The target was a ribonuclease from Micrococcaceae, with this sequence: MTTRTVVHGPDLSVELSLVAERLALASPAGAGDVGRTGRPLLVAGMDEVGRGALAGPVSVGVVVAALPDAGPQPAVRDSKVLSAKRREALVPEILAWGAAAAVGHAEPGEIDRYGISAALALAGRRAWHRVATDLGRIPDALVLDGRDNWLPRSPLQASVGLAPGPGAVHLQVKADATCATVAAASILAKVERDGLMTGLAEAFPDYGWEGNKGYGAAVHRQAILDRGPSPYHRMSWNLGLSRGQESTPVWPQRPEQGREQGLQQGEWTA

The starting design was a minibinder of 78 residues: MLSREEQDRYHAAVEAARRDEAAARRLLDSLLARLEEPDPRARRQLRGIFRFVVWMFVPEEGRERYAEFERRVIERLQ

Here is the predicted structure of the unmutated complex.
Amino acid sequence: MTTRTVVHGPDLSVELSLVAERLALASPAGAGDVGRTGRPLLVAGMDEVGRGALAGPVSVGVVVAALPDAGPQPAVRDSKVLSAKRREALVPEILAWGAAAAVGHAEPGEIDRYGISAALALAGRRAWHRVATDLGRIPDALVLDGRDNWLPRSPLQASVGLAPGPGAVHLQVKADATCATVAAASILAKVERDGLMTGLAEAFPDYGWEGNKGYGAAVHRQAILDRGPSPYHRMSWNLGLSRGQESTPVWPQRPEQGREQGLQQGEWTA
Amino acid sequence: MLSREEQDRYHAAVEAARRDEAAARRLLDSLLARLEEPDPRARRQLRGIFRFVVWMFVPEEGRERYAEFERRVIERLQ
């Protein structure tokens, strides 16, 4: 039976359904831009890494496929299943496969200034800008991992000069496990962010970043208590310090507090 | 390897660079000058700081130039 031999991994089914949807809207020919202009439809996949870390950037990857004929797909998988060595080996294959690819970051000071949701959106807008610049136009559609379209939350002042955001966003739960563009984007973002944290770990080994990548492992939290936070920490977050021990809180009051993650925010009114 | 005092100076330099583009350029120039540090342990530490400073303060479109420079330095040392 054919159902027994199917190996489940990310593929282009969702991305191709968006292509088919665009063709169906192109009445009456049904061929749309692909059929009439000869140019492929550009479908981007996007995913984030580092949202919950105590230190380092929040990072967003974007990979664009030119459809319907993107060529042989790299052996991408859910990034949590791949070893670090396998993820690194896939990077050149993803870059050769994608019509464009980029990773964007928001640094800890930006997270402190704007809040995590807006900083995440800024990282995404930076990656989107880079792929739009490389392609000479914005992609036709975006598959975004999850249930929340956070991309419009990018701060206006920090977004000056960036390419326009996507017109159509398709939200896909667990897209890094099912959608090839999103899986590829997740791998690129994780490899790049992990490399930054590993490099810092060489310089500043006390925080355990070689292993924890800036996340709140016990060794990381203990090092913050013992040595204090570094310039690479998200100072507006709960780092485990007493309020008298924090150097300078950097978070401004936010008018839309319910739009942030809320995790690790200090008590503004207390 | 870098002394604690040197590490603290780099931390302070990064904080200054967040507020002052000229400080960021001076920090980057200082790190570039030290990529050939003779002590292998200190060299790895300085490369870690350099990569992060490039990422943090250099606009995305300019970063490949610094990555290429770093690669050429590494090749000369081998």

The site on the target was largely helical, with contributions from loops and a strand. It offered nonpolar side chains such as Leu196, Leu200, Phe204 and Pro231, the aromatic ring of Tyr232, and charged groups such as Glu107, Arg130, Glu202, Asp206 and Arg227. All structures and outcomes described here were computed, and none was measured in an assay.

Each trial made one replacement in the baseline, meaning the best design up to that point. The first baseline was the starting design, which had four helices and could not be placed on the target with confidence.

## Trial 1: E60G

The first replacement removed the acidic side chain of Glu60, in the binder's fourth helix, whose partners on the target could not be identified. Taken alone, the E60G variant was predicted to bind less tightly than the baseline. Its placement was also uncertain, so contacts could not explain the loss. Glycine both removes a charge and tends to loosen a helix, and either effect may have mattered. Glu60 was kept.

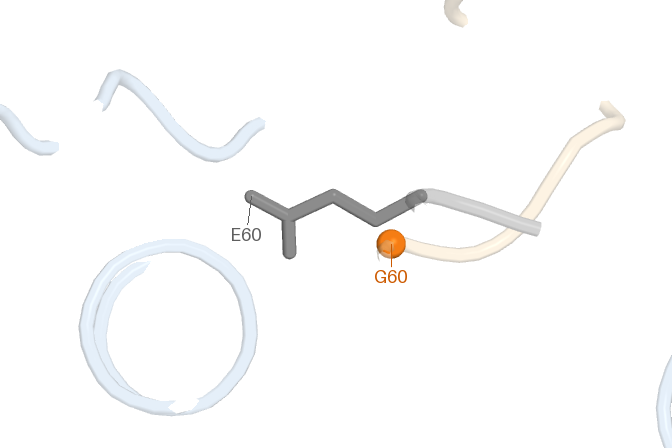
E60G is shown with the old binder laid onto the new pose, the old side chain gray and the new residue orange; target residues, blue in close-ups, are too distant to appear. These views use one predicted model apiece and draw its polar contacts as dashes; the text follows the consensus of the predictions, so the two can differ.

## Trial 2: E60K

The same glutamate, still without known partners, became lysine, reversing its charge. E60K probably impaired binding, according to the prediction, and no reliable pose emerged. Lysine is comfortable in a helix, so the simplest inference covering both lysine and glycine was that the negative charge itself was useful. The baseline stood.

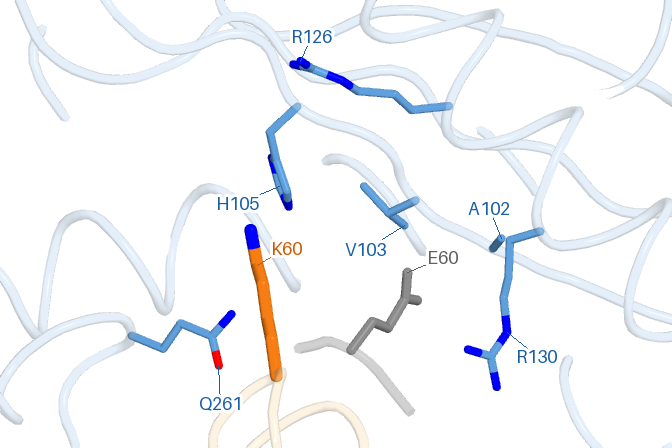
E60K is shown with target residues including Val103, His105, Arg126 and Arg130.

## Trial 3: R18A

Arg18, in the binder's first helix, had no contacts that could be assigned, and was shortened to alanine. Following R18A, the modelled binder held the target more weakly. Its position remained unresolved. Since alanine suits helices well, the cost more likely came from losing arginine's reach or positive charge than from disturbing the fold. Arg18 stayed.

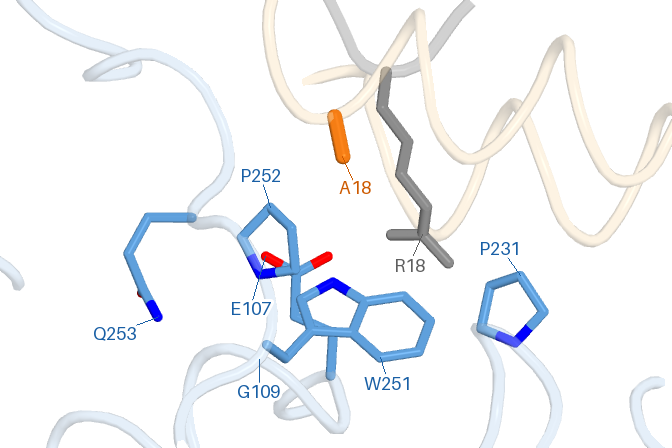
R18A is shown with target residues including Glu107, Gly109 and Pro231.

## Trial 4: F52L

In the binder's third helix, leucine replaced Phe52, another residue whose contacts were undetermined. With F52L, the binder was expected to bind less tightly. There was again no dependable pose to inspect. Leucine is hydrophobic but smaller and has no flat ring, which suggested that hydrophobicity alone was not enough here. The replacement was dropped.

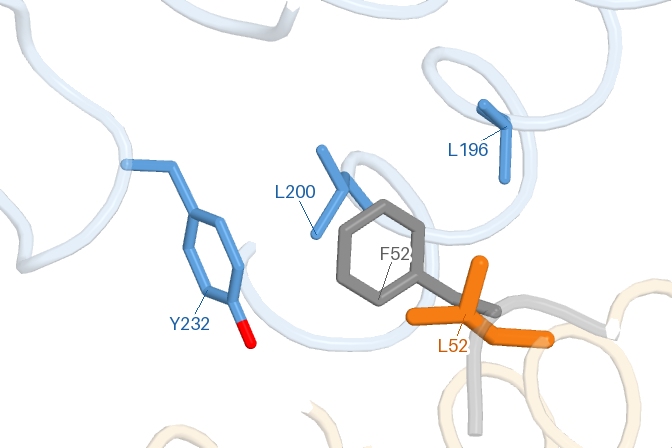
F52L is shown with the target's Leu196, Leu200 and Tyr232.

## Trial 5: E15R

Glu15, in the binder's first helix and with no established partner, became the longer, positively charged arginine. On its own, E15R gave a variant predicted to bind more tightly than the baseline.

The binder now took up a well-defined position, with Arg15 donating a hydrogen bond to the backbone of the target's Pro229 and resting against Pro231. Arginine can donate to a backbone carbonyl, which a charged glutamate cannot, and this may have helped anchor the helix to that target loop. E15R was carried forward.

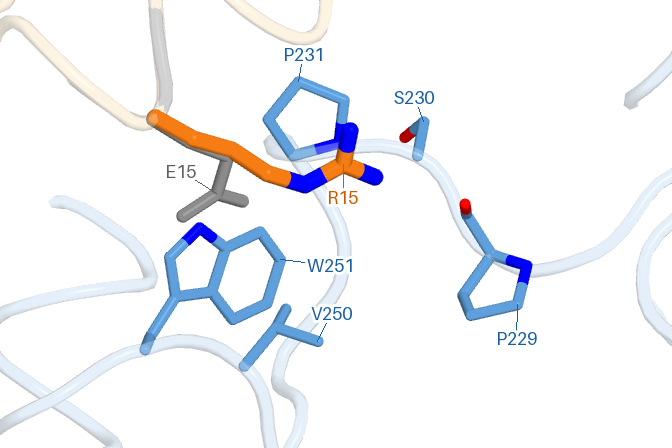
E15R is shown with the old binder laid onto the new pose, near target residues including Pro229, Ser230 and Pro231.

## Trial 6: R25M

Arg25, in the binder's second helix, made no consistent contact with the target and was replaced by uncharged methionine. The prediction was that R25M probably weakened binding. Met25 found no lasting partner either, but the binder shifted and its Met56 lost contact with the target's Tyr232. The effect therefore seemed indirect, acting through the way the whole binder sat. Arg25 was retained.

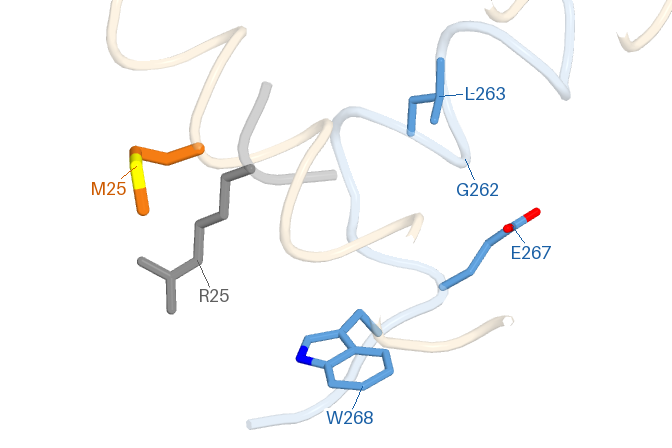
R25M is shown with the target's Gly262, Leu263, Glu267 and Trp268.

## Trial 7: M56G

Met56, in the binder's third helix, lay against the target's Glu107 and Tyr232, and glycine removed its side chain entirely. Following M56G, computed binding was far weaker. The binder no longer had a reliable placement. Losing the methionine's packing was a likely cause, perhaps compounded by a more flexible helix, and the baseline was unchanged.

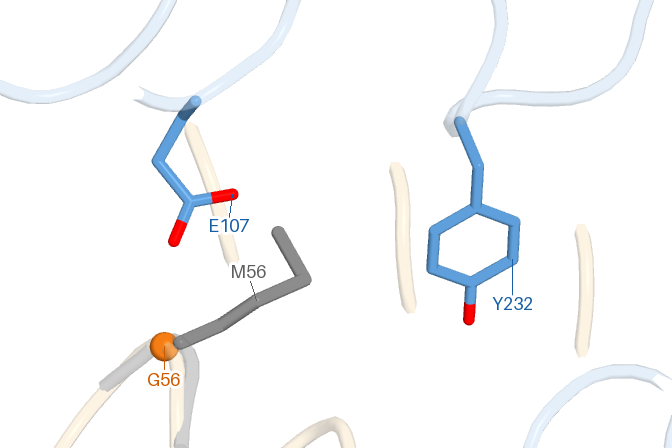
M56G is shown with the target's Glu107 and Tyr232.

## Trial 8: F57Y

The next binder residue, Phe57, did not touch the target in any sustained way. Tyrosine added a single hydroxyl to its ring. With F57Y, the binder was expected to bind much less tightly, and its pose became uncertain. Interface contacts did not account for this. Possibly the ring occupied nonpolar surroundings within the binder, where a hydroxyl would be costly. Phe57 remained.

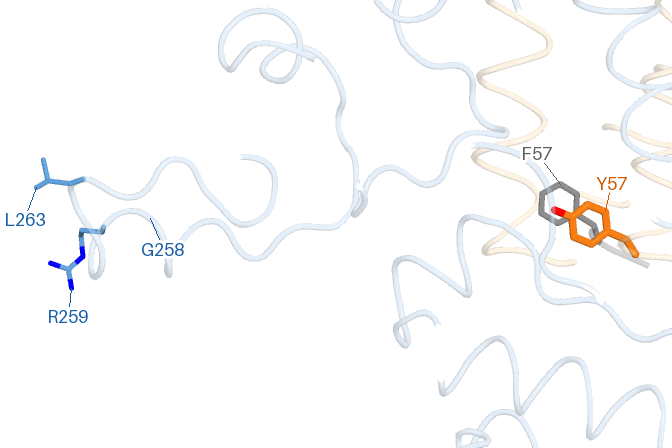
F57Y is shown with the target's Gly258, Arg259 and Leu263.

## Trial 9: F57G

Phe57, with no regular target partner, was next replaced by glycine. F57G was predicted to impair binding severely, and it too left the binder without a trustworthy pose. Both extending the ring and deleting it had been costly, suggesting that phenylalanine supported the binder's own shape around the end of the third helix. The variant was set aside.

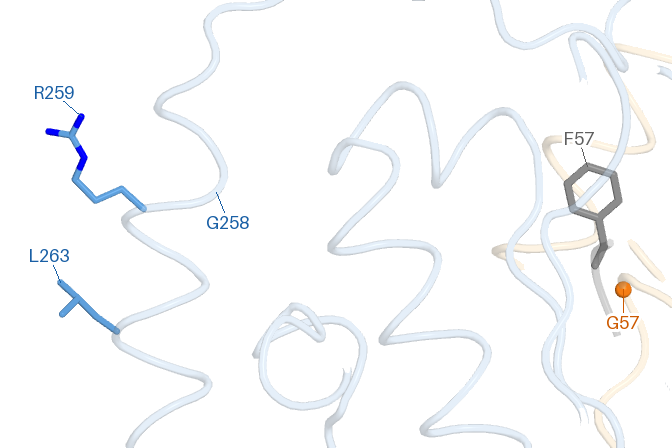
F57G is shown with the target's Gly258, Arg259 and Leu263.

## Trial 10: M56I

Isoleucine, a hydrophobic residue of similar size, replaced the binder's Met56 where it met the target's Glu107 and Tyr232. Following M56I, the modelled binder bound far more weakly and could not be positioned with confidence. Isoleucine branches close to the backbone and reaches less far than methionine. Together with the glycine result, this pointed to a need for a long, flexible side chain, and Met56 was kept.

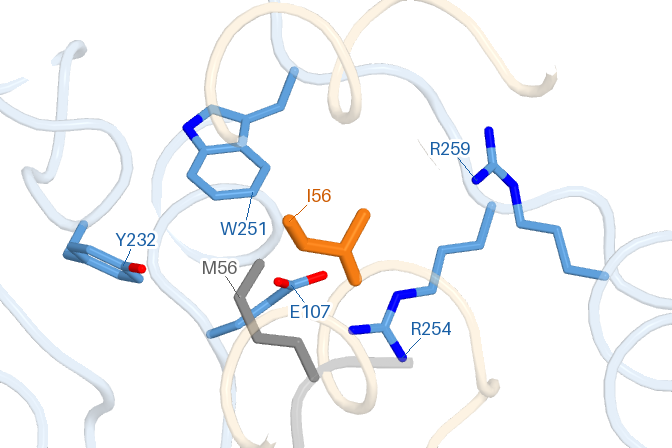
M56I is shown with target residues including Glu107, Tyr232 and Trp251.

## Trial 11: D29F

Asp29, in the binder's second helix, had no persistent target contact and was exchanged for a bulky phenylalanine. Taken alone, the D29F variant was expected to bind less tightly than the baseline. Its pose was unresolved, leaving no contacts to explain the result. A hydrophobic ring generally helps only when it has a surface to cover, and this one may have found none. Asp29 stayed.

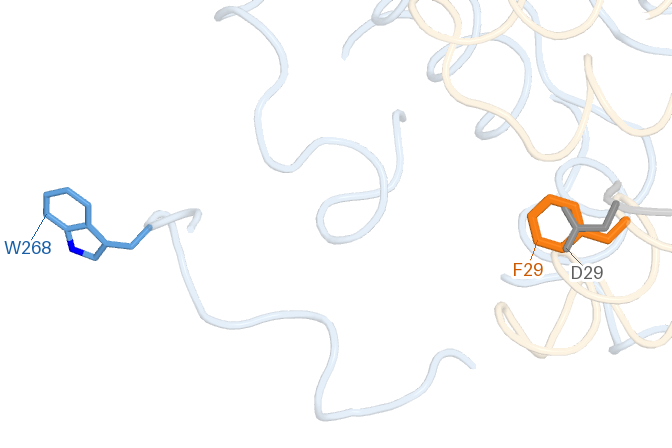
D29F is shown with the target's Trp268.

## Trial 12: V14L

Val14, in the binder's first helix, nestled against the target's Pro231 and Tyr232. Leucine enlarged it by one carbon. V14L probably impaired binding greatly, as computed, and the defined pose was lost. Valine may already have filled the available space, so that a longer side chain pushed the helix away from the target loop. The baseline kept Val14.

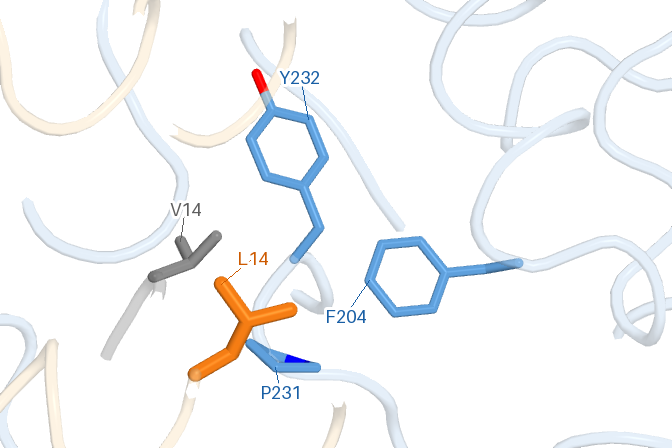
V14L is shown with the target's Phe204, Pro231 and Tyr232.

## Trial 13: F52Y

In the baseline, the binder's Phe52 sat against the target's Leu196, Leu200 and Tyr232. Tyrosine preserved the ring and added a hydroxyl. Following F52Y, the binder was predicted to bind far more strongly.

The pose shifted, and Tyr52 kept those partners while also reaching the target's Pro57. Given the earlier loss with leucine, this patch seemed to favor an aromatic ring with a long reach. No hydrogen bond was identified for the hydroxyl, so altered packing was the more plausible explanation. F52Y joined E15R in the baseline.

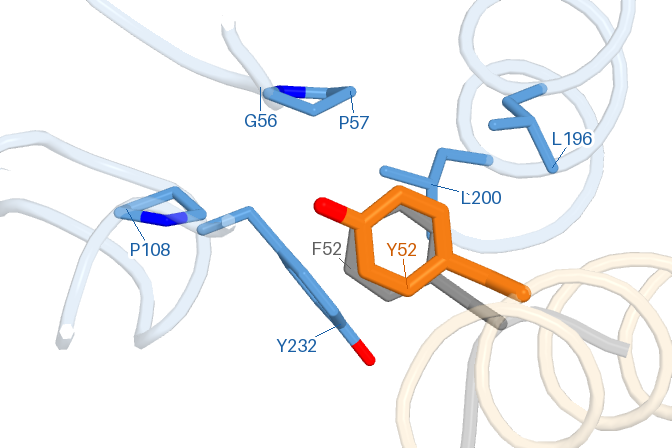
F52Y is shown with target residues including Pro57, Leu196, Leu200 and Tyr232.

## Trial 14: A42L

Ala42, in the binder's third helix, had no stable contact with the target and was enlarged to leucine. With A42L, the binder was expected to bind much more tightly.

Leu42 did not engage the target either, but the binder settled differently. Its Leu2 now met the target's Ala203, its Gln7 formed a hydrogen bond to Arg227, and its Met56 exchanged Tyr232 for Pro57. Meanwhile the binder's Tyr52 gave up Pro57 and Leu196. Leucine may have changed the packing among the binder's helices and thus the face they presented, though no direct contact explained the gain. A42L was carried forward with E15R and F52Y.

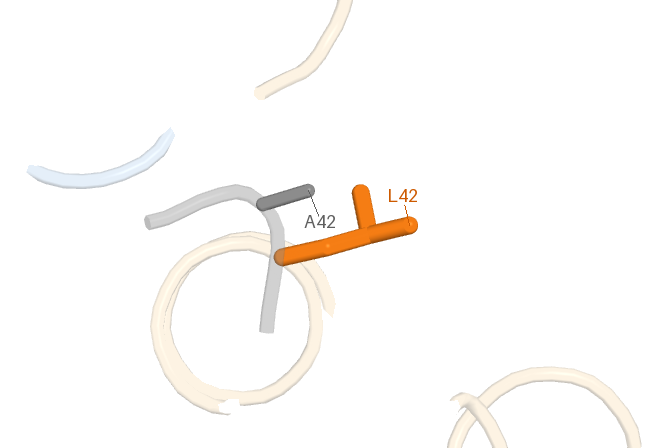
A42L is shown with no target residue near enough to be drawn.

## Trial 15: E21F

Glu21, in the binder's second helix, leaned on the target's Trp268 and was replaced by phenylalanine. By itself, E21F gave a variant predicted to bind about as tightly as the baseline. Phe21 formed no lasting contact with the tryptophan or any other target residue, which suggested that the original contact contributed little. With nothing gained, Glu21 was retained.

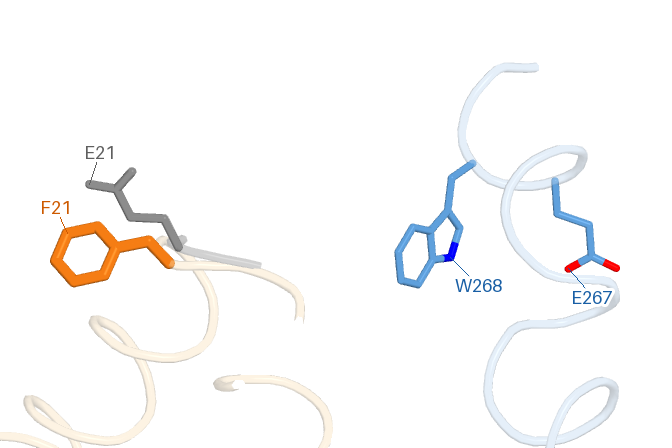
E21F is shown with the target's Glu267 and Trp268.

## Trial 16: F57V

In the current baseline, the binder's Phe57 touched the target's Glu107. It was replaced by the smaller, branched valine. F57V probably reduced binding, by the prediction.

Val57 had no regular target partner. The binder's Trp55 left the target's Glu192 for Pro57 and Glu107, and its Tyr52 regained Leu196. However, its Met56 lost Pro57, and its Gln7 lost a hydrogen bond to the backbone of Ala203. The rearrangement apparently did not make up for the missing ring, and the baseline stood.

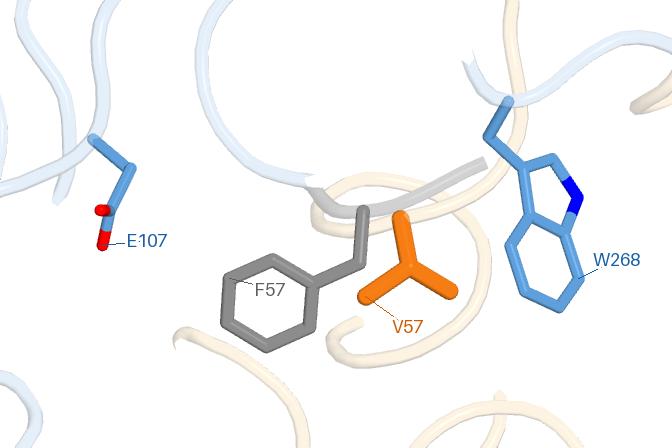
F57V is shown with the target's Glu107 and Trp268.

## Trial 17: F57K

Lysine replaced the binder's Phe57, putting a positive charge where the ring had met the target's acidic Glu107. Following F57K, modelled binding was weaker.

Lys57 formed no salt bridge or other steady contact. The binder shifted, and although its Tyr52 recovered the target's Leu196, its Gln7 lost the backbone bond to Ala203, its Arg18 left Gly109 and its Met56 left Pro57. As with the other replacements here, the shape of the unmodified ring seemed to matter most. Phe57 was kept.

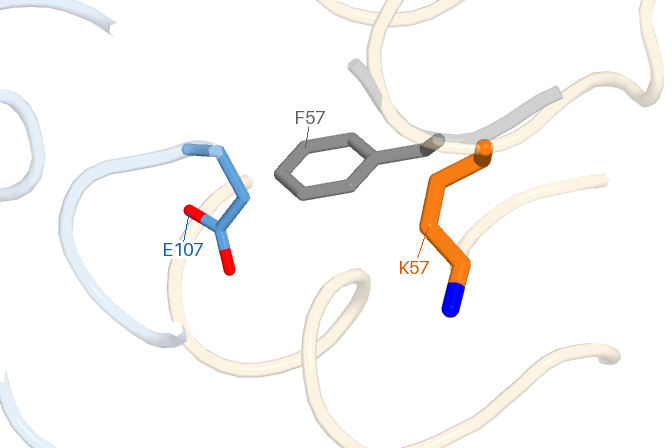
F57K is shown with the target's Glu107.

## The final design

The best design carried E15R, A42L and F52Y. It had a confidently modelled interface and was predicted to bind far more tightly than the start.

Its sequence was: MLSREEQDRYHAAVRAARRDEAAARRLLDSLLARLEEPDPRLRRQLRGIFRYVVWMFVPEEGRERYAEFERRVIERLQ

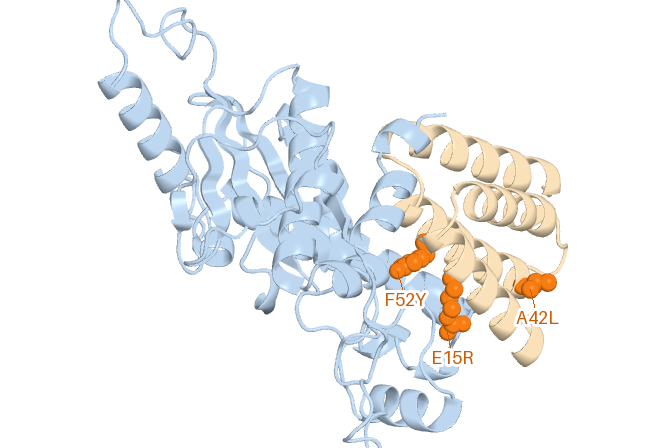
The whole final complex is shown with the target pale blue, the binder pale orange and the side chains that differ from the start as orange spheres.

## What the predictions favored

The binder's first and third helices carried most of the interface. In the first, the predictions favored a compact valine at position 14 against the target's Pro231 and Tyr232, and arginines at 15 and 18. In the final complex, Arg15 rested on the target's Pro231, while Arg18 hydrogen bonded to that residue's backbone and formed a salt bridge with Glu107. The binder's Arg4 and Asp8 paired with the target's Asp206 and Arg227, respectively, although neither was varied.

In the third helix, the favored residues were tyrosine at 52 against the target's Leu200 and Tyr232, a flexible methionine at 56 against Pro57, His105 and Glu107, and phenylalanine at 57 beside Glu107. Leucine at 42 appeared to help indirectly. Elsewhere, the binder's Glu60 formed a salt bridge with the target's Arg130 and its Arg25 lay against Trp268, consistent with the cost of replacing either.

The predictions most strongly disfavored enlarging the binder's Val14 to leucine, removing or branching the side chain of Met56, and changing Phe57 to tyrosine or glycine. They also argued against giving up the ring at 52 or 57, and offered no reward for adding phenylalanine at 21 or 29.